# A nanobody against an actinomycete glutathione S-transferase

The nanobody covers a mixed surface on this glutathione S-transferase from Actinomycetes: an acidic helical turn, strands carrying aliphatic and charged side chains, and loops that contribute aromatic rings and a proline.

Target sequence: MSRIYHLAEPADWAAAQRSGAYRISTRGRSLEDEGFIHASDEHQWPVVRRSFYADVAGDLLLLEIDPDLLSHQVIREVGNPETGEEFPHIYGPITPGAVVAVRTIRAPHDGVGQPAAPVG

Starting nanobody: QLQLVESGGGLVQAGGSMRLSCAASGTYTAPHMGWHRQAPGKQRELVARINRVSAKYDDSVKGRFTISRDNTKNTVYLQMNSLKVEDTAVYYCAAYFHVLDGGPGDIDYWGQGTQVTVSS

Structure prediction before any mutation:
């Protein structure tokens, strides 16, 4: 299956490596609250960065995930009601072993000078 | 565009049961659906919500109400048992794409509502 991506704050990723489970759905929202972890295909994560992380002062981590290594379902569902665009949703915690690469995404995240449209 | 149409409301004696249905029609399905209610003189409040794998309930209805979802019919149901006079309210079907605070401000689409009246 194609790789999927998740933007993580460094402290959350570090905690997940210690605990064995990453449980943050998106900025400020837990897996327990949302019911799934928001993820993206490769082409979608830059828009998610601009839409939900624009005012984050620190660097982010881009987690590259092999969905075949996840223990829980990945279901593609509409994440933008205005366009009907579908995003991968992970219905359980991300085990660190499913993350095959981690890239640092340097602040700022506001996309100044970029065409931006808020999407999820 | 998503439209929600509730049915199944009416008058019922305390201790009785009632089942609400919400048929969704439109170009796509939402990852979250649920029921809210508004009693006279009160704010609209969450009753139950459901995604593809799990449900959550307000404490006041746990053990008495069951939310379920039939994705093949794009329909959500609320089975209400052991009804009490305080369950009297207009019940609204809701659909949404993100859980921010769990309240009515998260909702992207509302139904028109169906009255449930529980007499003593």
């Amino acid at each position: 299956m194609s790789r999927i991506y998740h933007l993580a704050e460094p402290a959350d990723w570090a905690a997940a490596q210690r605990s064995g489970a990453y449980r943050i759905s998106t900025r400020g929202r837990s897996l327990e609250d949302e019911g799934f972890i928001h993820a993206s295909d490769e082409h979608q994560w830059p828009v998610v960065r601009r839409s939900f992380y624009a005012d984050v002062a620190g660097d982010l981590l881009l987690l590259e995930i092999d969905p075949d290594l996840l223990s829980h379902q990945v279901i593609r569902e509409v994440g933008n009601p205005e366009t009907g665009e579908e995003f991968p949703h992970i219905y359980g915690p991300i085990t660190p072993g499913a993350v095959v690469a981690v890239r640092t995404i340097r602040a700022p995240h506001d996309g100044v000078g970029q065409p931006a449209a808020p999407v999820g | 565009q998503l439209q929600l149409v509730e049915s199944g409301g009416g008058l019922v004696q305390a201790g009785g049961s009632m089942r609400l249905s919400c048929a969704a029609s439109g170009t796509y399905t939402a990852p979250h659906m649920g029921w809210h209610r508004q009693a006279p003189g009160k704010q609209r409040e969450l009753v139950a919500r459901i995604n593809r794998v799990s449900a959550k309930y307000d404490d006041s209805v746990k053990g008495r109400f069951t939310i379920s979802r039939d994705n093949t019919k794009n329909t959500v149901y609320l089975q209400m048992n052991s009804l009490k006079v305080e369950d009297t309210a207009v019940y609204y079907c809701a659909a949404y794409f993100h859980v921010l605070d769990g309240g009515p401000g998260d909702i992207d689409y509302w139904g028109q509502g169906t009255q449930v009246t529980v007499s003593s």

All structures and changes in binding here are computed predictions, not laboratory measurements. Residues are numbered sequentially along each chain, without an antibody numbering scheme.

At the start, CDR1 reaches from the target's E34 and F36 to its V78 and P81. CDR2 lies against target I75, E77 and Y91, while CDR3 meets R29, H38 and the acidic turn at D33 and E34. Each round edits the reference, the best nanobody so far, and edits carry forward only when they improve on it.

1. Y28F and H32F put two phenylalanines into CDR1. Y28 rests on target V78, P81 and G84 and hydrogen-bonds to the P81 backbone, while H32 touches target F36 and hydrogen-bonds to E34. The result is a large predicted loss, with no reliable placement of the nanobody. Both edits remove hydrogen-bonding groups, a plausible cost that cannot be divided between them.

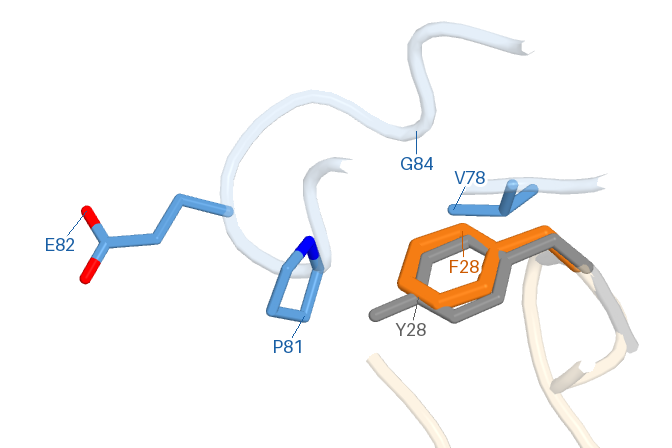
Y28F beside target V78, P81, E82 and G84, with the old side chain gray, the new one orange and target residues blue. Only one of the repeated predictions is pictured each time, with dashes for its possible hydrogen bonds; some don't hold up in repeat predictions, and the text doesn't count them.

2. P31L and R52F are tried together. P31 sits against target F36, E77 and H89, and R52 lies along target I75 and Y91, forming a salt bridge with E77. The pair comes out far behind in the prediction, and the binding geometry is uncertain. Losing proline's rigidity or fitting differently shaped side chains could be responsible.

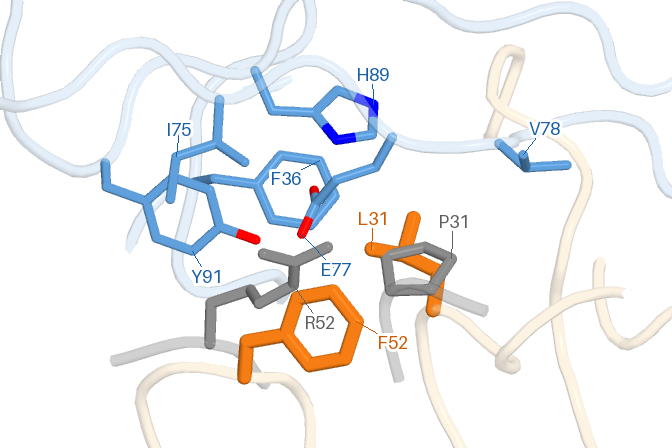
P31L and R52F with target F36, I75, E77, H89 and Y91.

3. H98D and V99Q alter CDR3, where H98 touches target H38, and V99 contacts target D33 and E34, its backbone hydrogen-bonding to the latter. By the model, this variant is less likely to bind. There is no dependable pose to inspect, though a new carboxylate near the acidic turn may be unfavorable.

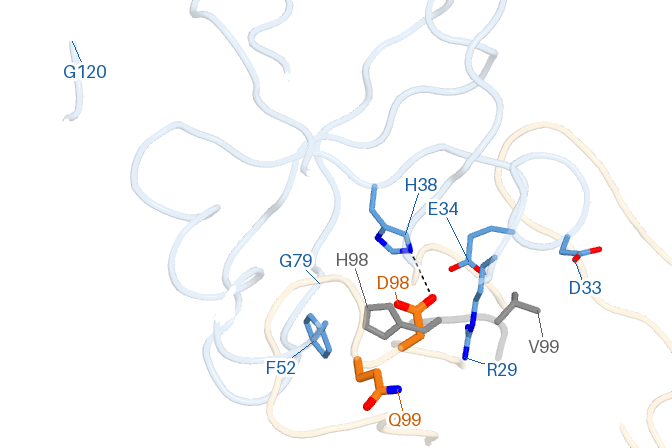
H98D and V99Q near target R29, D33, E34 and H38.

4. K56N shortens a CDR2 lysine that hydrogen-bonds to the backbone of target E32. The modelled interface improves greatly, and this becomes the reference. N56 has no stable contact, but the nanobody shifts: H98 reaches target R29, V99 reaches N80 and L100 reaches H38, while binder R49 and V99 give up hydrogen bonds to the acidic turn. The benefit probably comes from this repositioning more than from asparagine itself.

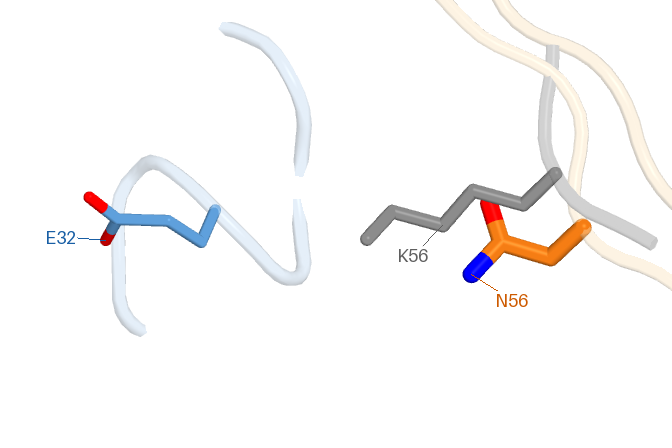
K56N beside target E32.

5. L100Y enlarges a CDR3 leucine now nestled among target H38, V48 and F52. The edit brings a predicted loss. Tyrosine keeps those neighbors, adds target F87 and hydrogen-bonds to the A39 backbone, so the contacts alone do not explain the result. Perhaps this largely nonpolar site accommodates leucine more comfortably than a long, rigid phenol.

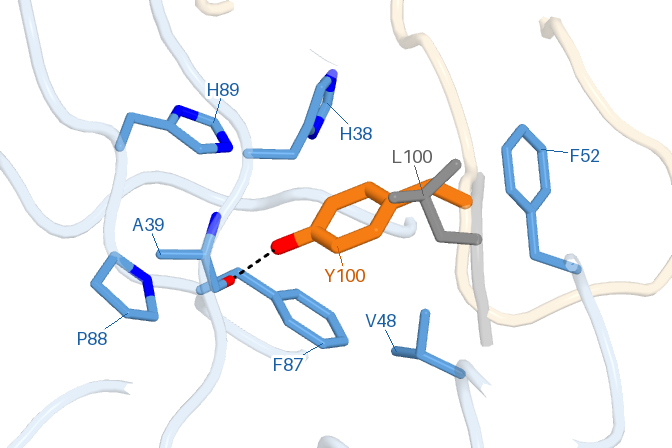
L100Y among target H38, A39, V48, F52 and F87.

6. H32Y replaces the CDR1 histidine lying against target E34 and F36. The modelled interface deteriorates sharply, and the nanobody cannot be placed with confidence. This single edit shows that position 32 is sensitive. Taken with round 1, it suggests that a larger ring fits poorly where the compact, polar imidazole sits.

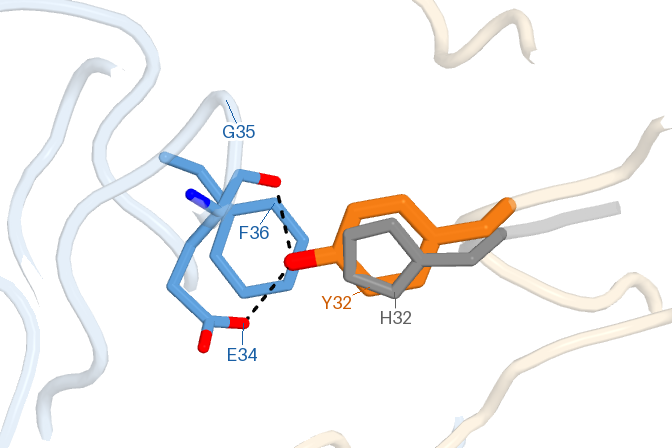
H32Y next to target E34, G35 and F36.

7. L100A trims the leucine that contacts target H38, V48 and F52. The variant falls behind in the prediction. Alanine still touches H38 and F52 but no longer reaches V48, and a new contact between binder P104 and target E82 does not compensate. A methyl group probably leaves the hydrophobic site underfilled.

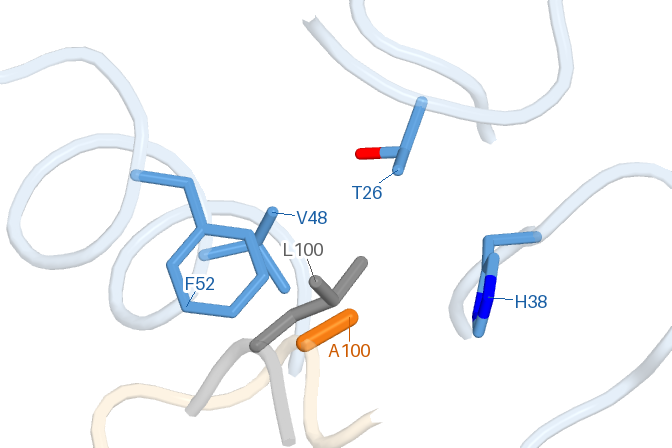
L100A with target T26, H38, V48 and F52.

8. R52E and H98K change charges in two loops. Here R52 touches target I75 and Y91, and H98 hydrogen-bonds to both target R29 and E34. Together they give a predicted loss. E52 keeps I75 but lies near the target's like-charged E77, and K98 touches target E34 and F36 without either hydrogen bond. Binder P31 also leaves target H89. Repulsion and the missing bonds could both contribute.

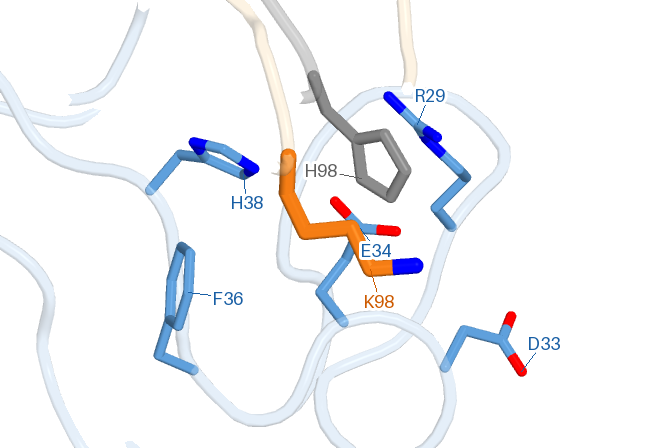
H98K near target R29, E34, F36 and H38.

9. N56K restores the CDR2 lysine, and P104S replaces a CDR3 proline. Neither outgoing residue has a persistent target contact. The model finds this design more likely to bind, making it the reference. K56 forms a salt bridge with target D33 and S104 grazes target E82, although P31 loses target H89. Only P104S now separates the design from the start, so serine accounts for the net advance, possibly by letting CDR3 settle differently.

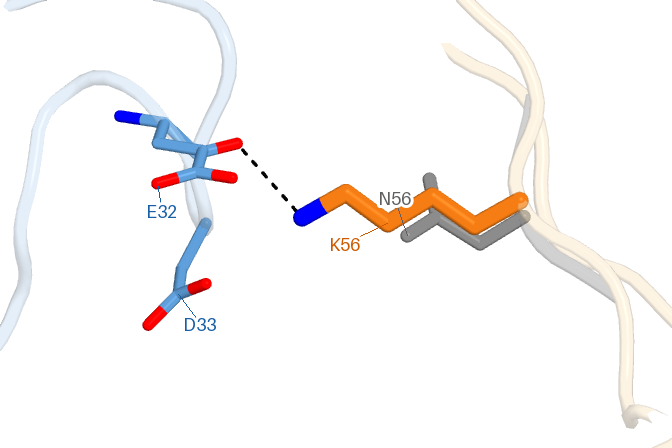
N56K beside target E32 and D33.

10. F97W expands the CDR3 ring resting on target V78 and P81. The modelled interface deteriorates. Tryptophan keeps both partners, adds target G79 and hydrogen-bonds to the V78 backbone, but the nanobody moves, and its Y28 and N51 lose hydrogen bonds to the target backbone. Making room for the indole seems to cost more than the new contacts return.

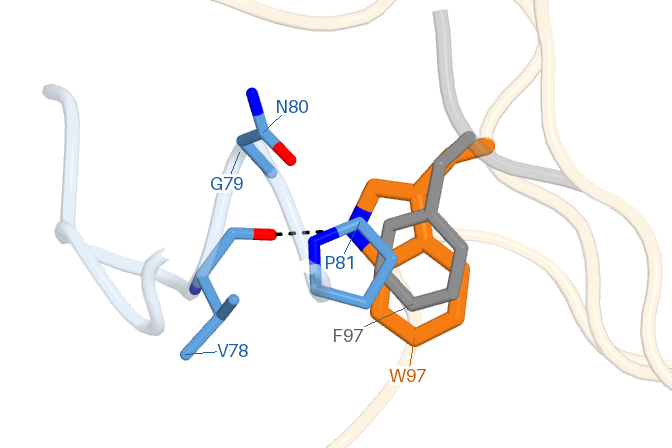
F97W against target V78, G79, N80 and P81.

11. F97W is now combined with L100Y. In the reference, F97 covers target V78 and P81, and L100 meets target T26, H38, V48 and F52. The combination is less likely to bind, by the model. W97 hydrogen-bonds to the V78 backbone, and Y100 bonds to target R29 but leaves V48. The Y28 and N51 hydrogen bonds disappear along with the K56 salt bridge, suggesting that the extra bulk disturbs the other loops.

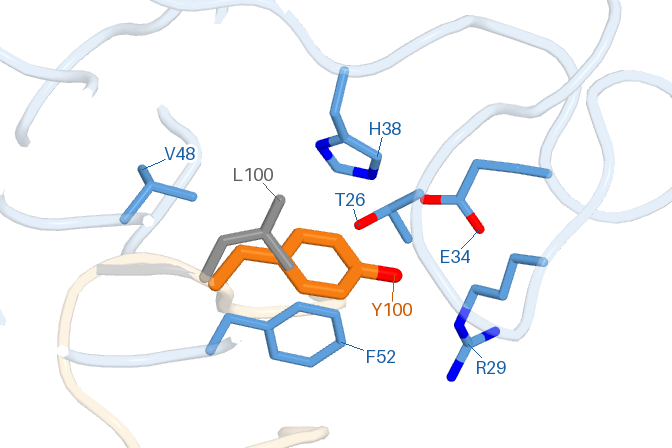
L100Y with target T26, R29, H38, V48 and F52.

12. D101G removes a CDR3 aspartate that hydrogen-bonds to target N80 and leans on F87, while lying near the like-charged E85. The prediction is a loss. Glycine only brushes target V47, S51 and N80. The aspartate's contacts apparently outweigh any repulsion, and glycine may also loosen the loop.

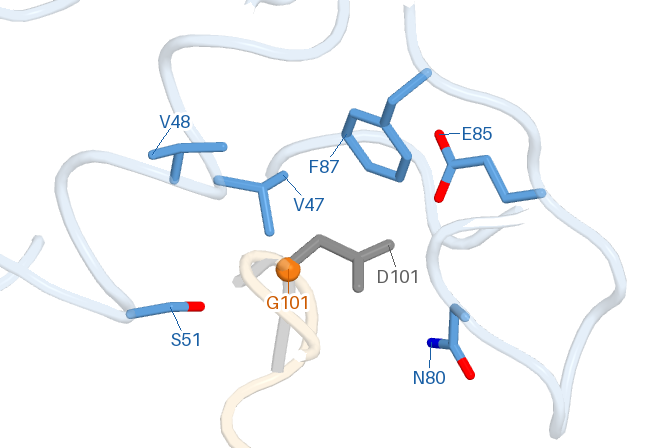
D101G among target V47, S51, N80, E85 and F87.

13. Y28H changes the CDR1 tyrosine that touches target V78 and P81 and hydrogen-bonds to the P81 backbone. Predicted binding is essentially unchanged, so the reference keeps tyrosine. Histidine retains only the V78 contact, which suggests that this position's hold on P81 is dispensable here.

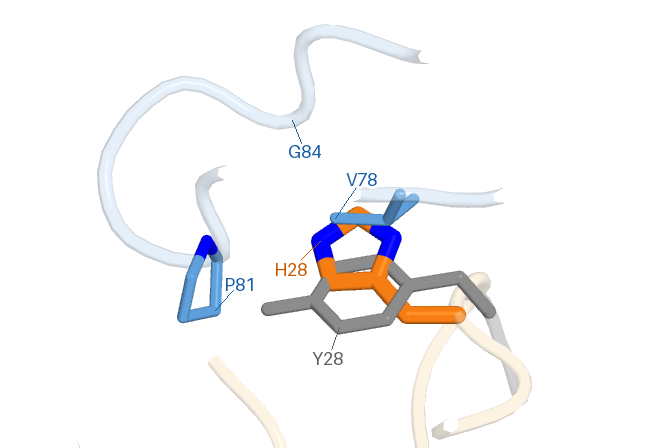
Y28H beside target V78, P81 and G84.

14. R52A comes with G102S. R52 lies on target I75 and Y91 and forms a salt bridge with E77, whereas G102 just skims target S51. There is a predicted gain, and both edits enter the reference. A52 keeps only Y91, and S102 lightly touches target S51, N80 and E82. Binder P31 regains target H89 and binder N51 settles on Y91, although the K56 salt bridge is among the contacts lost. Alanine may let its neighbors seat better, or serine may steady CDR3; this round cannot separate the two.

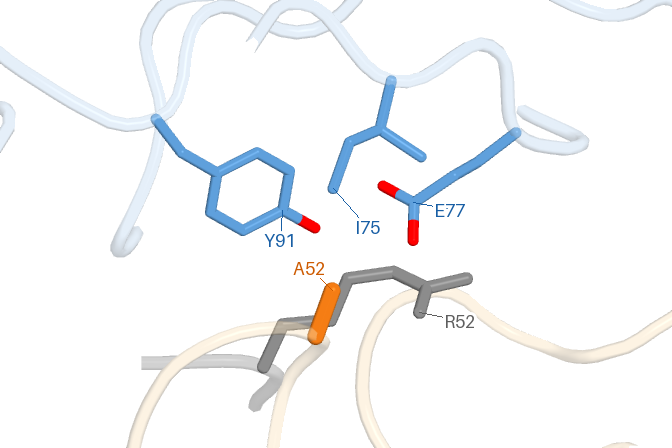
R52A with target I75, E77 and Y91.

15. L100Y and D101G change adjacent residues, the leucine contacting target H38, V48 and F52 and the aspartate holding target N80 and F87. This design finishes far behind in the prediction. Y100 adds F87 to the leucine's partners and the G101 backbone bonds to target S51, but the hydrogen bond to N80 goes, as does one between binder S104 and target E82. Each edit has already lost alone, so both probably contribute.

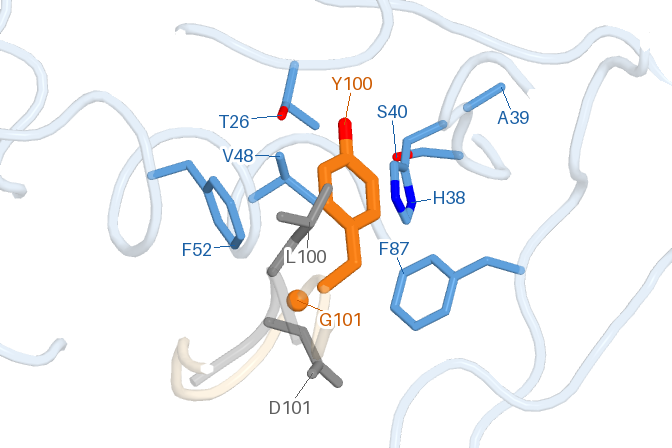
L100Y and D101G near target H38, V48, F52 and F87.

16. K56Y and H98D replace two hydrogen-bonding residues: K56 engages the backbone of target E32, and H98 links target R29 and E34. By the model, binding becomes much less likely. Y56 finds no lasting partner, while D98 forms a salt bridge with R29 but sits close to E34. Histidine may suit this oppositely charged pair better than an acid does, though the change at 56 could share the blame.

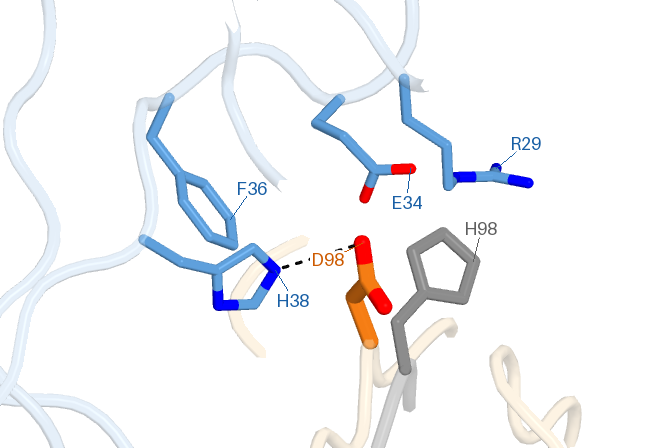
H98D among target R29, E34, F36 and H38.

17. D101G and S102G place consecutive glycines in CDR3. D101 contacts target N80 and F87, and S102 grazes target S51, N80 and E82. A large predicted loss follows. The glycines make only glancing contacts, and hydrogen bonds vanish from H98 to target E34 and from S104 to target E82. Those wider effects would fit a loop that has become too flexible.

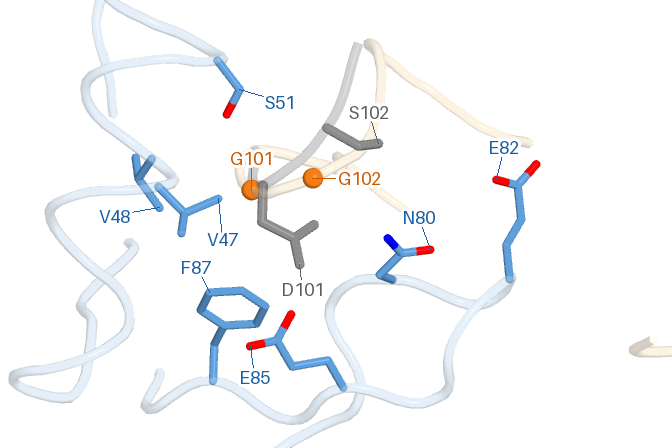
D101G and S102G with target V47, S51, N80, E82 and F87.

18. H32Y is paired with L100Y, where H32 rests on target F36 and L100 on target H38, V48 and F52. The modelled interface deteriorates markedly. Y32 trades F36 for target E34, and Y100 loses V48 while reaching target T26 and hydrogen-bonding to R29. Both tyrosines give up a nonpolar partner, consistent with a poor fit at each site.

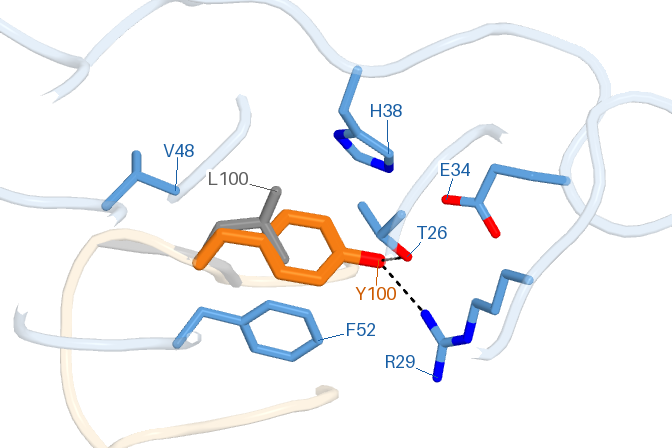
L100Y beside target T26, R29, H38, V48 and F52.

19. A52P and L100Y replace the alanine touching target Y91 and the leucine against target H38, V48 and F52. The prediction puts the pair far behind. P52 adds target I75 and Y100 keeps the leucine's partners, but binder P31 comes away from target F36 and H89. Proline may reshape CDR2 and displace CDR1, although its effect cannot be separated from the tyrosine's.

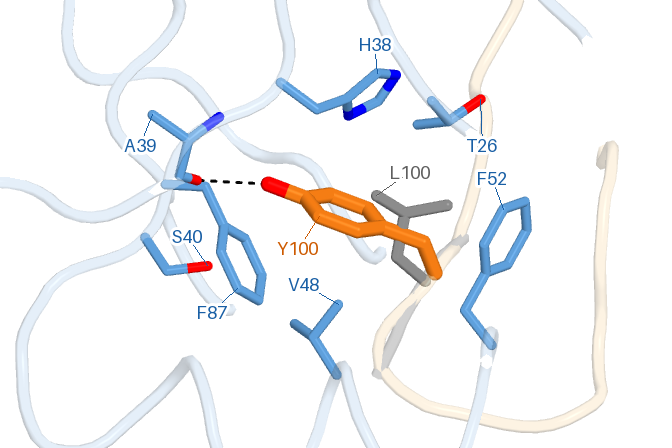
L100Y surrounded by target H38, A39, V48, F52 and F87.

The best design is the reference from round 14, carrying R52A, G102S and P104S, with lysine restored at 56. It comes out far ahead of the start in the prediction, and its interface is modelled with confidence.

Final nanobody: QLQLVESGGGLVQAGGSMRLSCAASGTYTAPHMGWHRQAPGKQRELVARINAVSAKYDDSVKGRFTISRDNTKNTVYLQMNSLKVEDTAVYYCAAYFHVLDSGSGDIDYWGQGTQVTVSS

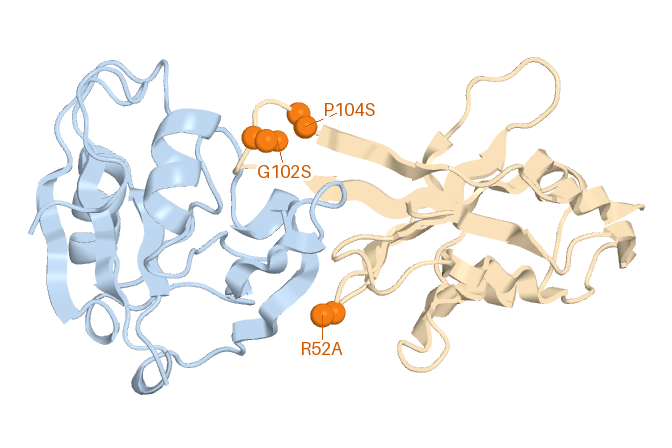
The final complex, with the target pale blue, the nanobody pale orange and side chains that differ from the start as orange spheres.

The predictions favor an interface carried largely by CDR3. They prefer a medium aliphatic side chain, L100, against target H38, V48 and F52, and phenylalanine at 97 over target V78 and P81. Polar contacts surround these: H98 bridges target R29 and E34, D101 holds target N80, S104 bonds to target E82, and D106, never edited, pairs with target R29. In CDR1, the compact P31 and H32 cover target F36, while position 28 tolerates histidine. Alanine at 52, beside target Y91, is favored in combination with serine at 102.

The predictions argue against tyrosine at 32 or 100, tryptophan at 97, alanine at 100 and glycine at 101. Aspartate or lysine at 98 and glutamate at 52 also look unpromising, though they appear only in paired edits. On this surface, the model favors side chains that let all three loops sit well together over larger ones that add local contacts.